A histidine lies midway along a β-strand of a Streptomyces recombinase family protein, two places away from a tyrosine. That strand is the centre of the site for a 93-residue minibinder.

Target: MNDVRVAAIASLTPLEELDSDPFLVDTRAQHAVCARWAVERGYVLARELHCYGVRPDHDALWADVESGEVDVFVAANERVLARALTSVPEFRAECARRGVRVETAGGPLPLYDSAAKAAVHRRLSMPTAGYDGT

Starting binder: MSREELRRRFREYLERLVENGEITPEEAEDFMAYLEEFMENYKKMRHEYPEKLLEKFDPEERELVEDFKEVFGENGANFAIELLLKVQLFRRR

Predicted structure:
């Protein structure tokens, strides 16, 4: 009996969108939420994906599915999928066609996991050229 | 080129940013640690970013993307894009 193999999808909020959509996407925090989701189900976290603006027809998404290395895609929430992919509906349809599952973990997503990342978020909360200069 | 040479080139880039006051030494160490994590885990860590994001980089940064591509292929080029975007988020200018 083979373990269920999971690819965790993480993404980033582009810099130019942080002011209008202040969703700071820490990829380690997103993968950690997905890893916990997988562990709770006895699944194996086989891949940690970092995706932004990827088309659903991009071959790199499907290579591991075709080889049997990935059975399930999981993202922390639907917002992550929307950042990772140019079209979530097309991605879901392609997953359904191939028989690969798409899930969201649905739990709280911590915005910070280190001082460096908290400092980045603090600097970007003041939308001026050069930020606060320090 | 070798992985050691890639480390050296990226470190030199970060050191110039520290000298210019654009990032702190602690931030530079964090970026080097992230590079080391990728080098240890590149088969599991996969990166997909549109090529148009290269428009956000200066010539030195674009050259680094090519250096990563030489050592780690397309996954390396994409990792470099992510890494440099994170550096840009920290830079003070």
């Amino acid at each position: 009996m083979n373990d269920v193999r999971v690819a965790a999808i993480a993404s980033l909020t582009p810099l130019e969108e942080l002011d209008s959509d202040p969703f700071l996407v820490d990829t380690r925090a997103q993968h950690a939420v997905c890893a916990r989701w997988a562990v709770e189900r006895g699944y194996v976290l086989a891949r940690e994906l970092h995706c932004y603006g990827v088309r659903p027809d991009h071959d790199a998404l499907w290579a591991d599915v075709e080889s049997g290395e990935v059975d399930v895609f999981v993202a922390a929430n639907e917002r992550v999928l929307a950042r990772a992919l140019t079209s979530v509906p097309e991605f879901r349809a392609e997953c359904a066609r191939r028989g690969v599952r798409v899930e969201t973990a649905g739990g709280p997503l911590p915005l910070y996991d280190s001082a460096a990342k908290a400092a980045v978020h603090r600097r970007l909360s003041m939308p001026t050229a050069g930020y606060d200069g320090t | 080129m070798s992985r050691e040479e890639l480390r050296r080139r990226f470190r030199e880039y970060l050191e110039r940013l520290v000298e210019n006051g654009e990032i702190t030494p602690e931030e530079a160490e964090d970026f080097m640690a992230y590079l080391e994590e990728f080098m240890e885990n590149y088969k599991k860590m996969r990166h997909e970013y549109p090529e148009k994001l290269l428009e956000k980089f200066d010539p030195e940064e674009r050259e680094l993307v090519e250096d990563f591509k030489e050592v780690f292929g397309e996954n390396g080029a994409n990792f470099a894009i992510e890494l440099l975007l994170k550096v840009q988020l920290f830079r003070r200018r």

The binder lays a short strand against the target's, with backbone hydrogen bonds to target Glu48, His50 and Tyr52, while its helices touch the surrounding surface. Every structure and every verdict on binding here comes from prediction, not measurement. Each trial alters the baseline, the best design so far, and substitutions are always in the binder.

What happens when Arg46 goes to Gln? This strand residue makes backbone bonds with the target's Glu48 and His50, rests on its Leu49 and sits near the like charge of its Arg47.

Result: The modelled interface deteriorates, and the binder has no reliable placement. Removing a possible repulsion does not help, so the positive charge may be useful.

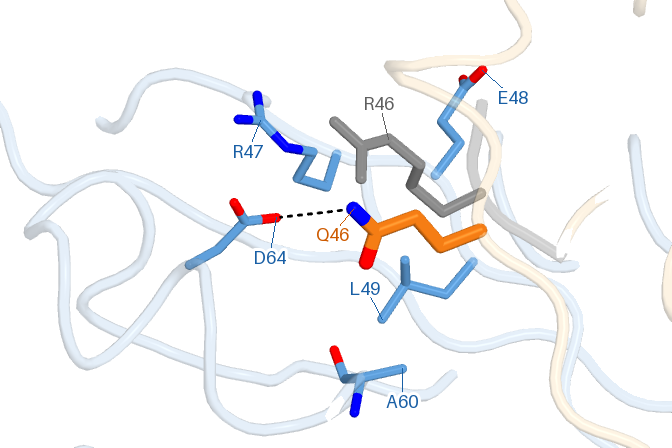
Arg46 to Gln near target Arg47, Glu48, Leu49 and Asp64, with the old side chain gray, the new one orange and target residues blue. The close-ups each come from a single predicted structure, whose polar contacts are dashed; the description keeps to bonds found in a majority of the models.

What about Lys44 to Ile with Glu48 to Arg? Loop residue Lys44 touches target Ala46 and Glu48. The binder's own Glu48 pairs with the backbone of target His50 and Tyr52, touches Cys51 and Ala60, and hydrogen-bonds to His58.

Result: Together they make the modelled interface deteriorate. No dependable pose emerges, and either the lost lysine or the charge reversal could be responsible.

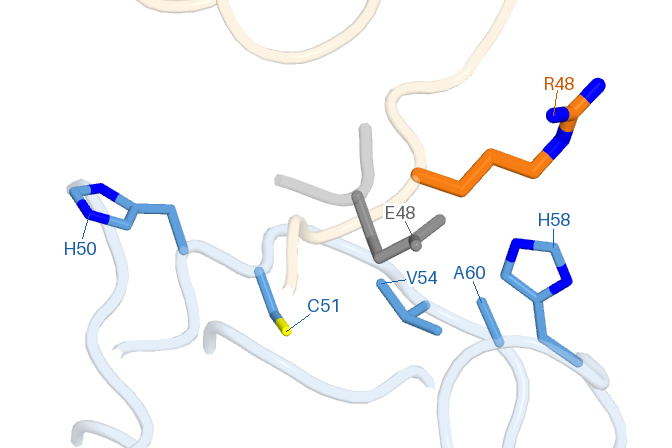
Glu48 to Arg, overlaid on the earlier pose, near target His50, Cys51, His58 and Ala60.

How does Arg46 to Leu fare? It puts a hydrocarbon side chain where arginine lies on target Leu49.

Result: The modelled interface deteriorates, leaving the pose uncertain. Polar and greasy neutral replacements have both lost ground, which hints that charge matters here.

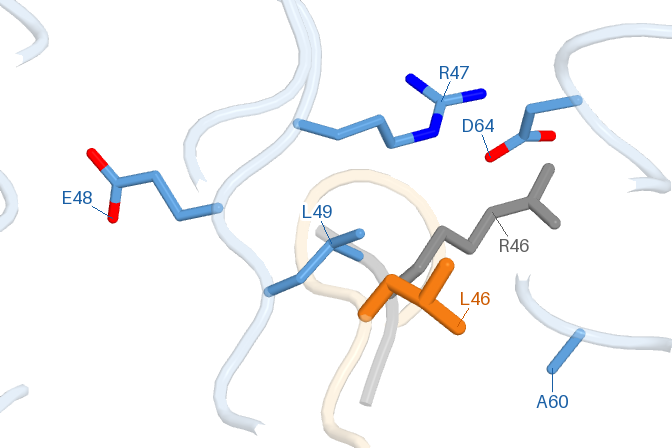
Arg46 to Leu beside target Arg47, Glu48, Leu49 and Asp64.

What comes of Leu53 to Trp plus Glu82 to Thr? Both sit in helices, Leu53 against the target's Tyr52 and Glu82 hydrogen-bonded to its His50.

Result: The pair yields a deterioration in the modelled interface and no trustworthy pose. Tryptophan may crowd the tyrosine, or threonine may be too short to reach the histidine.

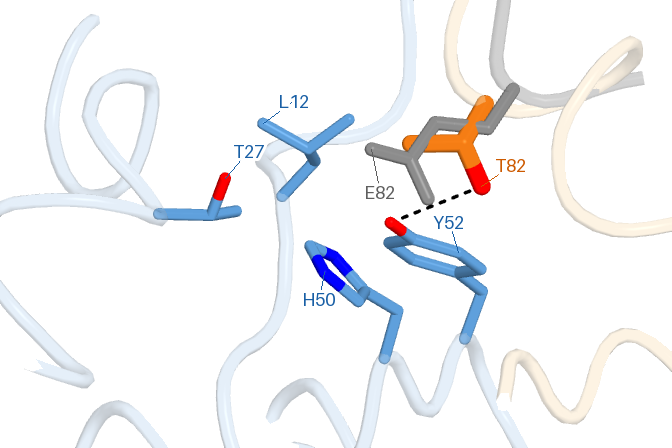
Glu82 to Thr with target Leu12, Thr27, His50 and Tyr52.

What does Tyr49 to Trp do? Just past the binder's strand, this tyrosine nestles against target Leu12, His50 and Tyr52.

Result: The modelled interface deteriorates, and the binder finds no clear position. Aromatic character alone seems insufficient, perhaps because this spot suits tyrosine's size and shape.

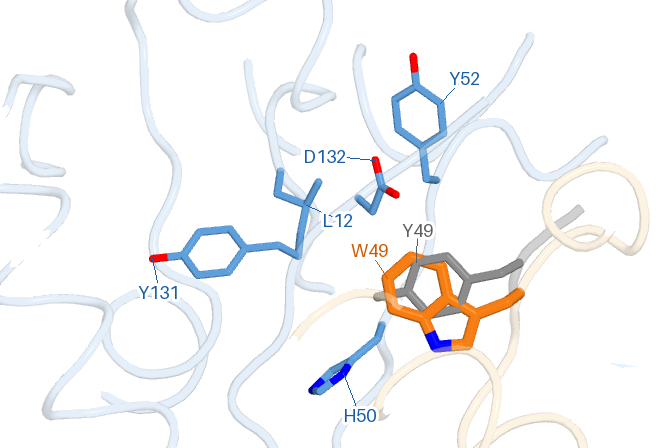
Tyr49 to Trp among target Leu12, His50, Tyr52 and Tyr131.

And Lys44 to Arg with Met45 to Tyr? Lys44 lies on target Ala46 and Glu48, while Met45, in the strand, only grazes target Glu48 and His50.

Result: A deterioration in the modelled interface follows. With no reliable pose, there are no contacts to show which substitution is responsible.

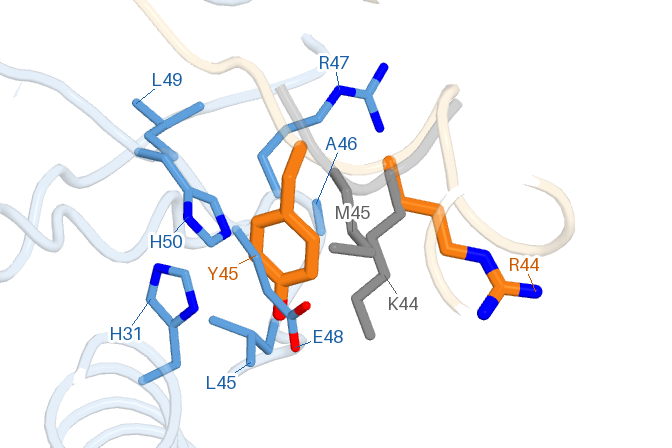
Lys44 to Arg and Met45 to Tyr, overlaid on the earlier pose, along target Leu45 to His50.

What is the effect of Tyr49 to Arg and Arg93 to Gln? Tyr49 contacts target Leu12, His50 and Tyr52, whereas the terminal Arg93 has no lasting partner.

Result: The modelled interface deteriorates and the docking becomes doubtful. A flexible, charged chain is plausibly a poor stand-in for the ring, though the terminal substitution may contribute.

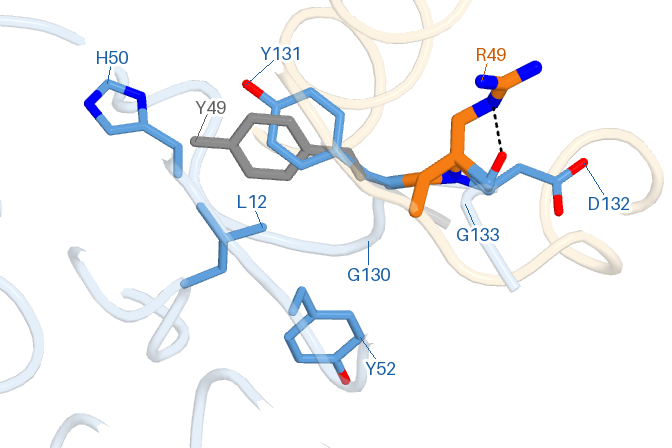
Tyr49 to Arg near target Leu12, His50, Tyr52 and Asp132.

Where do Leu53 to Ala and Arg91 to Lys lead? Leu53 leans on target Tyr52, and Arg91, in the tail, makes no consistent contact.

Result: With both in place the modelled interface deteriorates, and no firm pose appears. Alanine probably covers the tyrosine less well, but it is not tested alone.

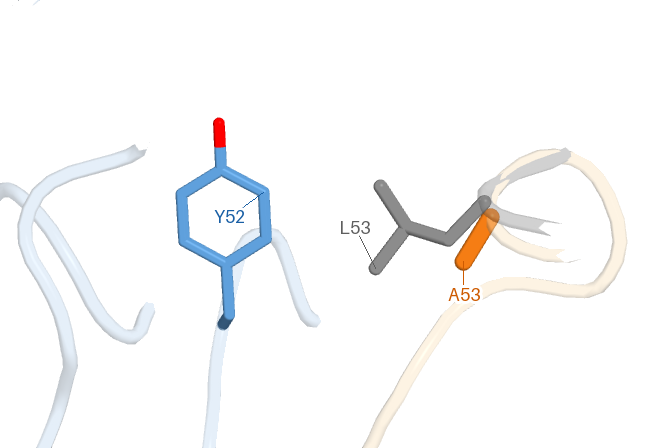
Leu53 to Ala, overlaid on the earlier pose, beside target Tyr52.

What follows from Met45 to Arg and His47 to Phe? In the binder's strand, Met45 brushes target Glu48 and His50, and His47 rests on that same histidine.

Result: The modelled interface improves, and both substitutions enter the baseline. Arg45 forms a salt bridge with target Glu48, while Phe47 keeps a ring against target His50. The charge pair, the less polar ring or both could account for the gain.

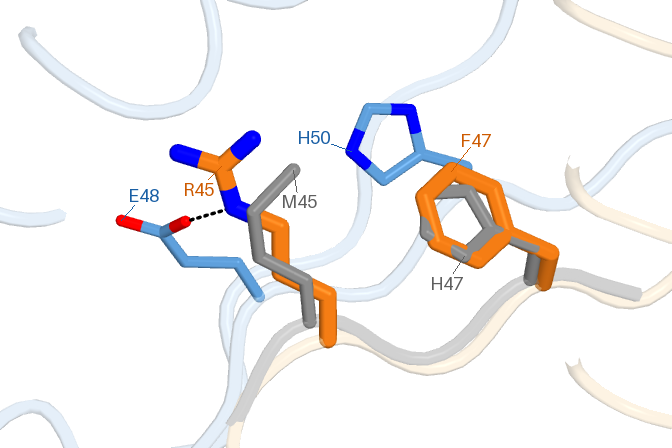
Met45 to Arg and His47 to Phe facing target Glu48 and His50.

How about Tyr42 to Glu with Arg46 to Lys? Loop residue Tyr42 has no regular target contact. In this baseline, Arg46 keeps its backbone bonds, lies on target Arg47 and Leu49, and forms a salt bridge with target Asp64.

Result: The pair improves the modelled interface and is carried forward. Lys46 retains the backbone bonds and packing, losing both the salt bridge and the close approach of like charges. Lysine may supply positive charge with less repulsion from target Arg47. Glu42 gains no steady contact, but an indirect contribution remains possible.

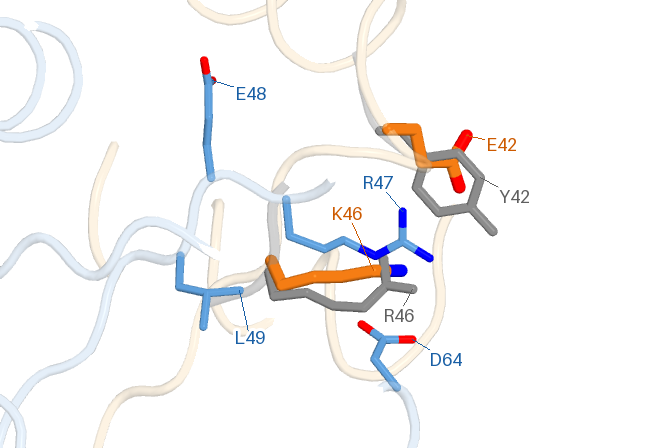
Arg46 to Lys and Tyr42 to Glu, with target Arg47, Glu48, Leu49 and Asp64.

What does Pro50 to Ile bring? The proline sits in the loop after the binder's strand, against target Tyr52.

Result: The modelled interface deteriorates sharply, with no credible pose. Isoleucine is also hydrophobic, so the likelier loss is proline's ring, which restrains the backbone and may shape the loop.

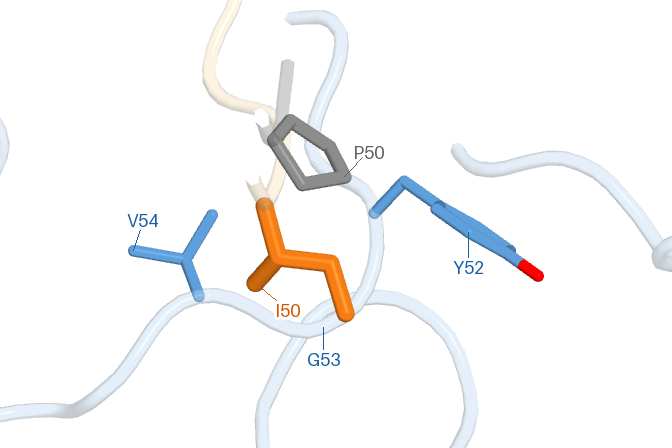
Pro50 to Ile next to target Tyr52, Gly53 and Val54.

What if Asp30 goes to Ser and Tyr49 to Ser? Asp30, on the binder's second helix, touches target Met126, and Tyr49 now rests on target Leu12 and Tyr52.

Result: A large deterioration in the modelled interface leaves the binder without a settled position. Losing the tyrosine ring probably opens a gap, although Asp30 may matter too.

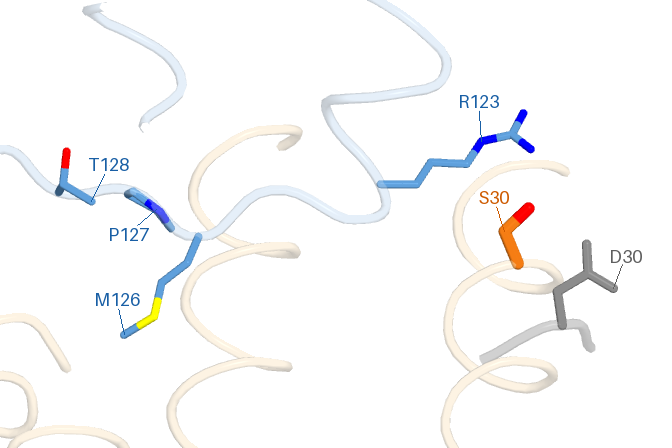
Asp30 to Ser near target Arg123, Met126, Pro127 and Thr128.

How do Tyr49 to Leu and Leu89 to Ile compare with the baseline? Tyr49 spans target Leu12 and Tyr52, while Leu89, on the binder's last helix, meets target Leu15 and His121.

Result: The modelled interface deteriorates. Leu49 touches only target Tyr52, and Ile89 trades both former partners for target Arg122. Binder Glu82 gains a hydrogen bond to target Tyr52, which apparently cannot offset the lost hydrophobic packing.

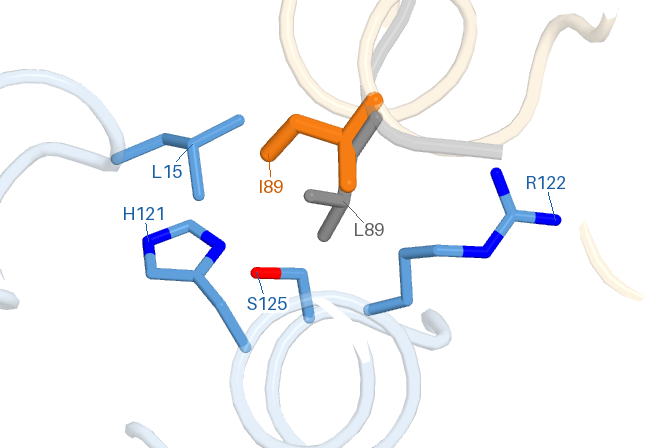
Leu89 to Ile among target Leu15, His121, Arg122 and Ser125.

What happens with Arg45 to Met and Glu82 to Gln? Arg45 pairs with the target's Glu48, though it also lies near the like-charged Arg28. Glu82 hydrogen-bonds to target His50.

Result: The modelled interface deteriorates steeply, and no convincing pose remains. Methionine cannot form the salt bridge, and neutral glutamine may hold the histidine less well. Their separate effects are unknown.

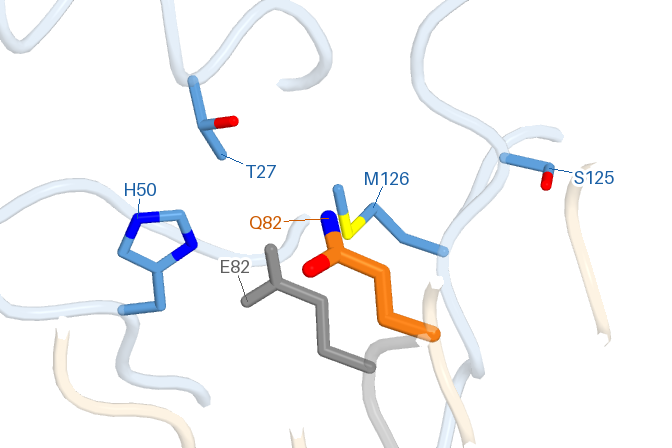
Glu82 to Gln with target Thr27, His50, Ser125 and Met126.

What of Lys46 to Tyr with Pro50 to Gln? Lys46 lies on target Arg47 and Leu49 and bonds to the target strand's backbone, while Pro50 touches target Tyr52.

Result: The modelled interface deteriorates, and the binder shifts. Tyr46 hydrogen-bonds to target His50 but loses the backbone pairing, and Gln50 has no stable contact. Binder Asn41 and Lys43 find new partners on the target, but the second helix loses packing on target Met126 and Pro127. The slipped strand pairing may explain the decline.

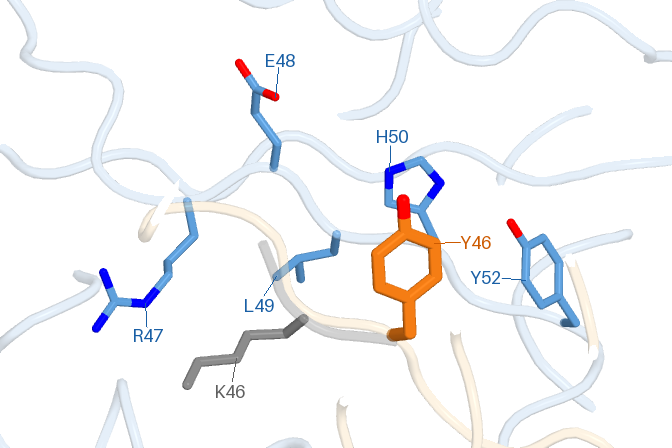
Lys46 to Tyr beside target Arg47, Glu48, Leu49, His50 and Tyr52.

What difference does Glu37 to Asp make? From the binder's second helix, Glu37 forms a salt bridge with target Arg28.

Result: This single substitution makes the modelled interface deteriorate. Asp37 loses the bridge and merely skims target Pro127, while binder Arg45 is no longer close to target Arg28. The charge is unchanged, so the side chain is probably one carbon too short.

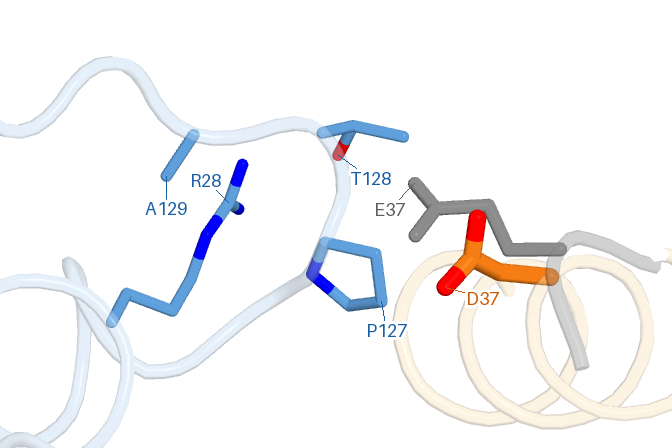
Glu37 to Asp near target Arg28, Pro127, Thr128 and Ala129.

How does Glu48 to Tyr turn out? This binder strand residue makes backbone bonds to target His50 and Tyr52 and a hydrogen bond to target His58.

Result: The modelled interface improves, and Tyr48 joins the baseline. The backbone bonds persist, the His58 bond goes, and the ring settles against target Cys51, Val54, Ala60 and Leu61. This largely nonpolar patch seems to prefer a ring to a charge, which also fits the earlier trial containing arginine here.

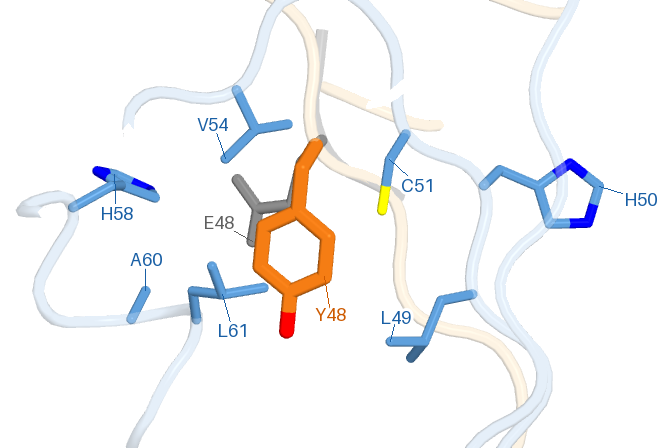
Glu48 to Tyr among target Cys51, Val54, His58, Ala60 and Leu61.

What does Lys44 to Arg do by itself? The lysine now runs along target Leu45, Ala46, Arg47 and Glu48, with a backbone bond to that glutamate.

Result: The modelled interface is essentially unchanged, and the baseline keeps lysine. Arg44 retains the backbone bond and adds a salt bridge to target Glu48, and binder Asp30 gains contact with target Thr128. The lysine's packing is lost, so the effects may cancel.

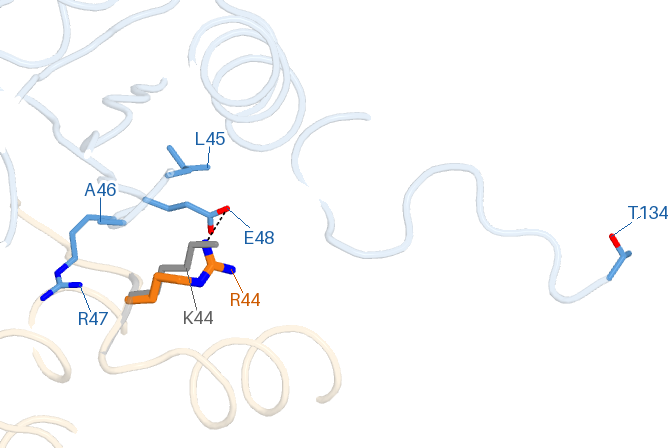
Lys44 to Arg along target Leu45, Ala46, Arg47 and Glu48.

The best design overall carries Tyr42 to Glu, Met45 to Arg, Arg46 to Lys, His47 to Phe and Glu48 to Tyr. Its modelled interface is confidently placed and far better than the starting one.

Final binder: MSREELRRRFREYLERLVENGEITPEEAEDFMAYLEEFMENEKKRKFYYPEKLLEKFDPEERELVEDFKEVFGENGANFAIELLLKVQLFRRR

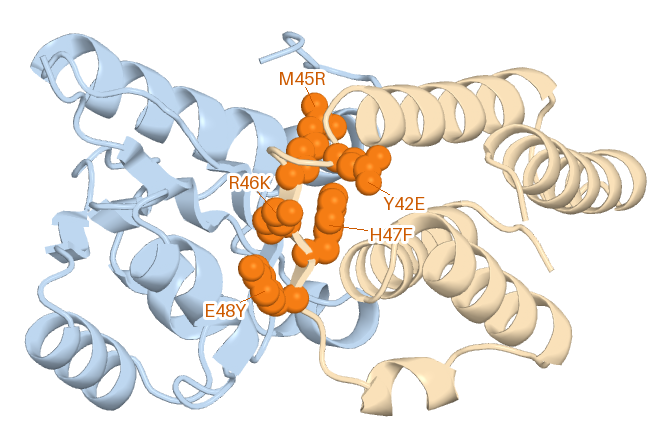
The final complex, with the target pale blue, the binder pale orange and side chains that differ from the start as orange spheres.

The predictions favor a binder whose residues 44, 46 and 48 pair with the backbone of target Glu48, His50 and Tyr52. Along that stretch they favor lysine or arginine at 44, arginine at 45 for target Glu48, lysine at 46 and phenylalanine at 47 against target His50, though the gains at 45 to 47 all come from paired substitutions. The clearest single gain is tyrosine at 48, covering target Cys51, Val54, Ala60 and Leu61.

Beyond the strand, they favor keeping binder Tyr49 and Pro50 against target Tyr52, and a full-length glutamate at 37 to reach target Arg28. Binder Leu53, Glu82 and Leu89 also look worth keeping, on the weaker evidence of paired trials. The moves they disfavor are neutralizing position 46, replacing Tyr49 or Pro50, and shortening Glu37.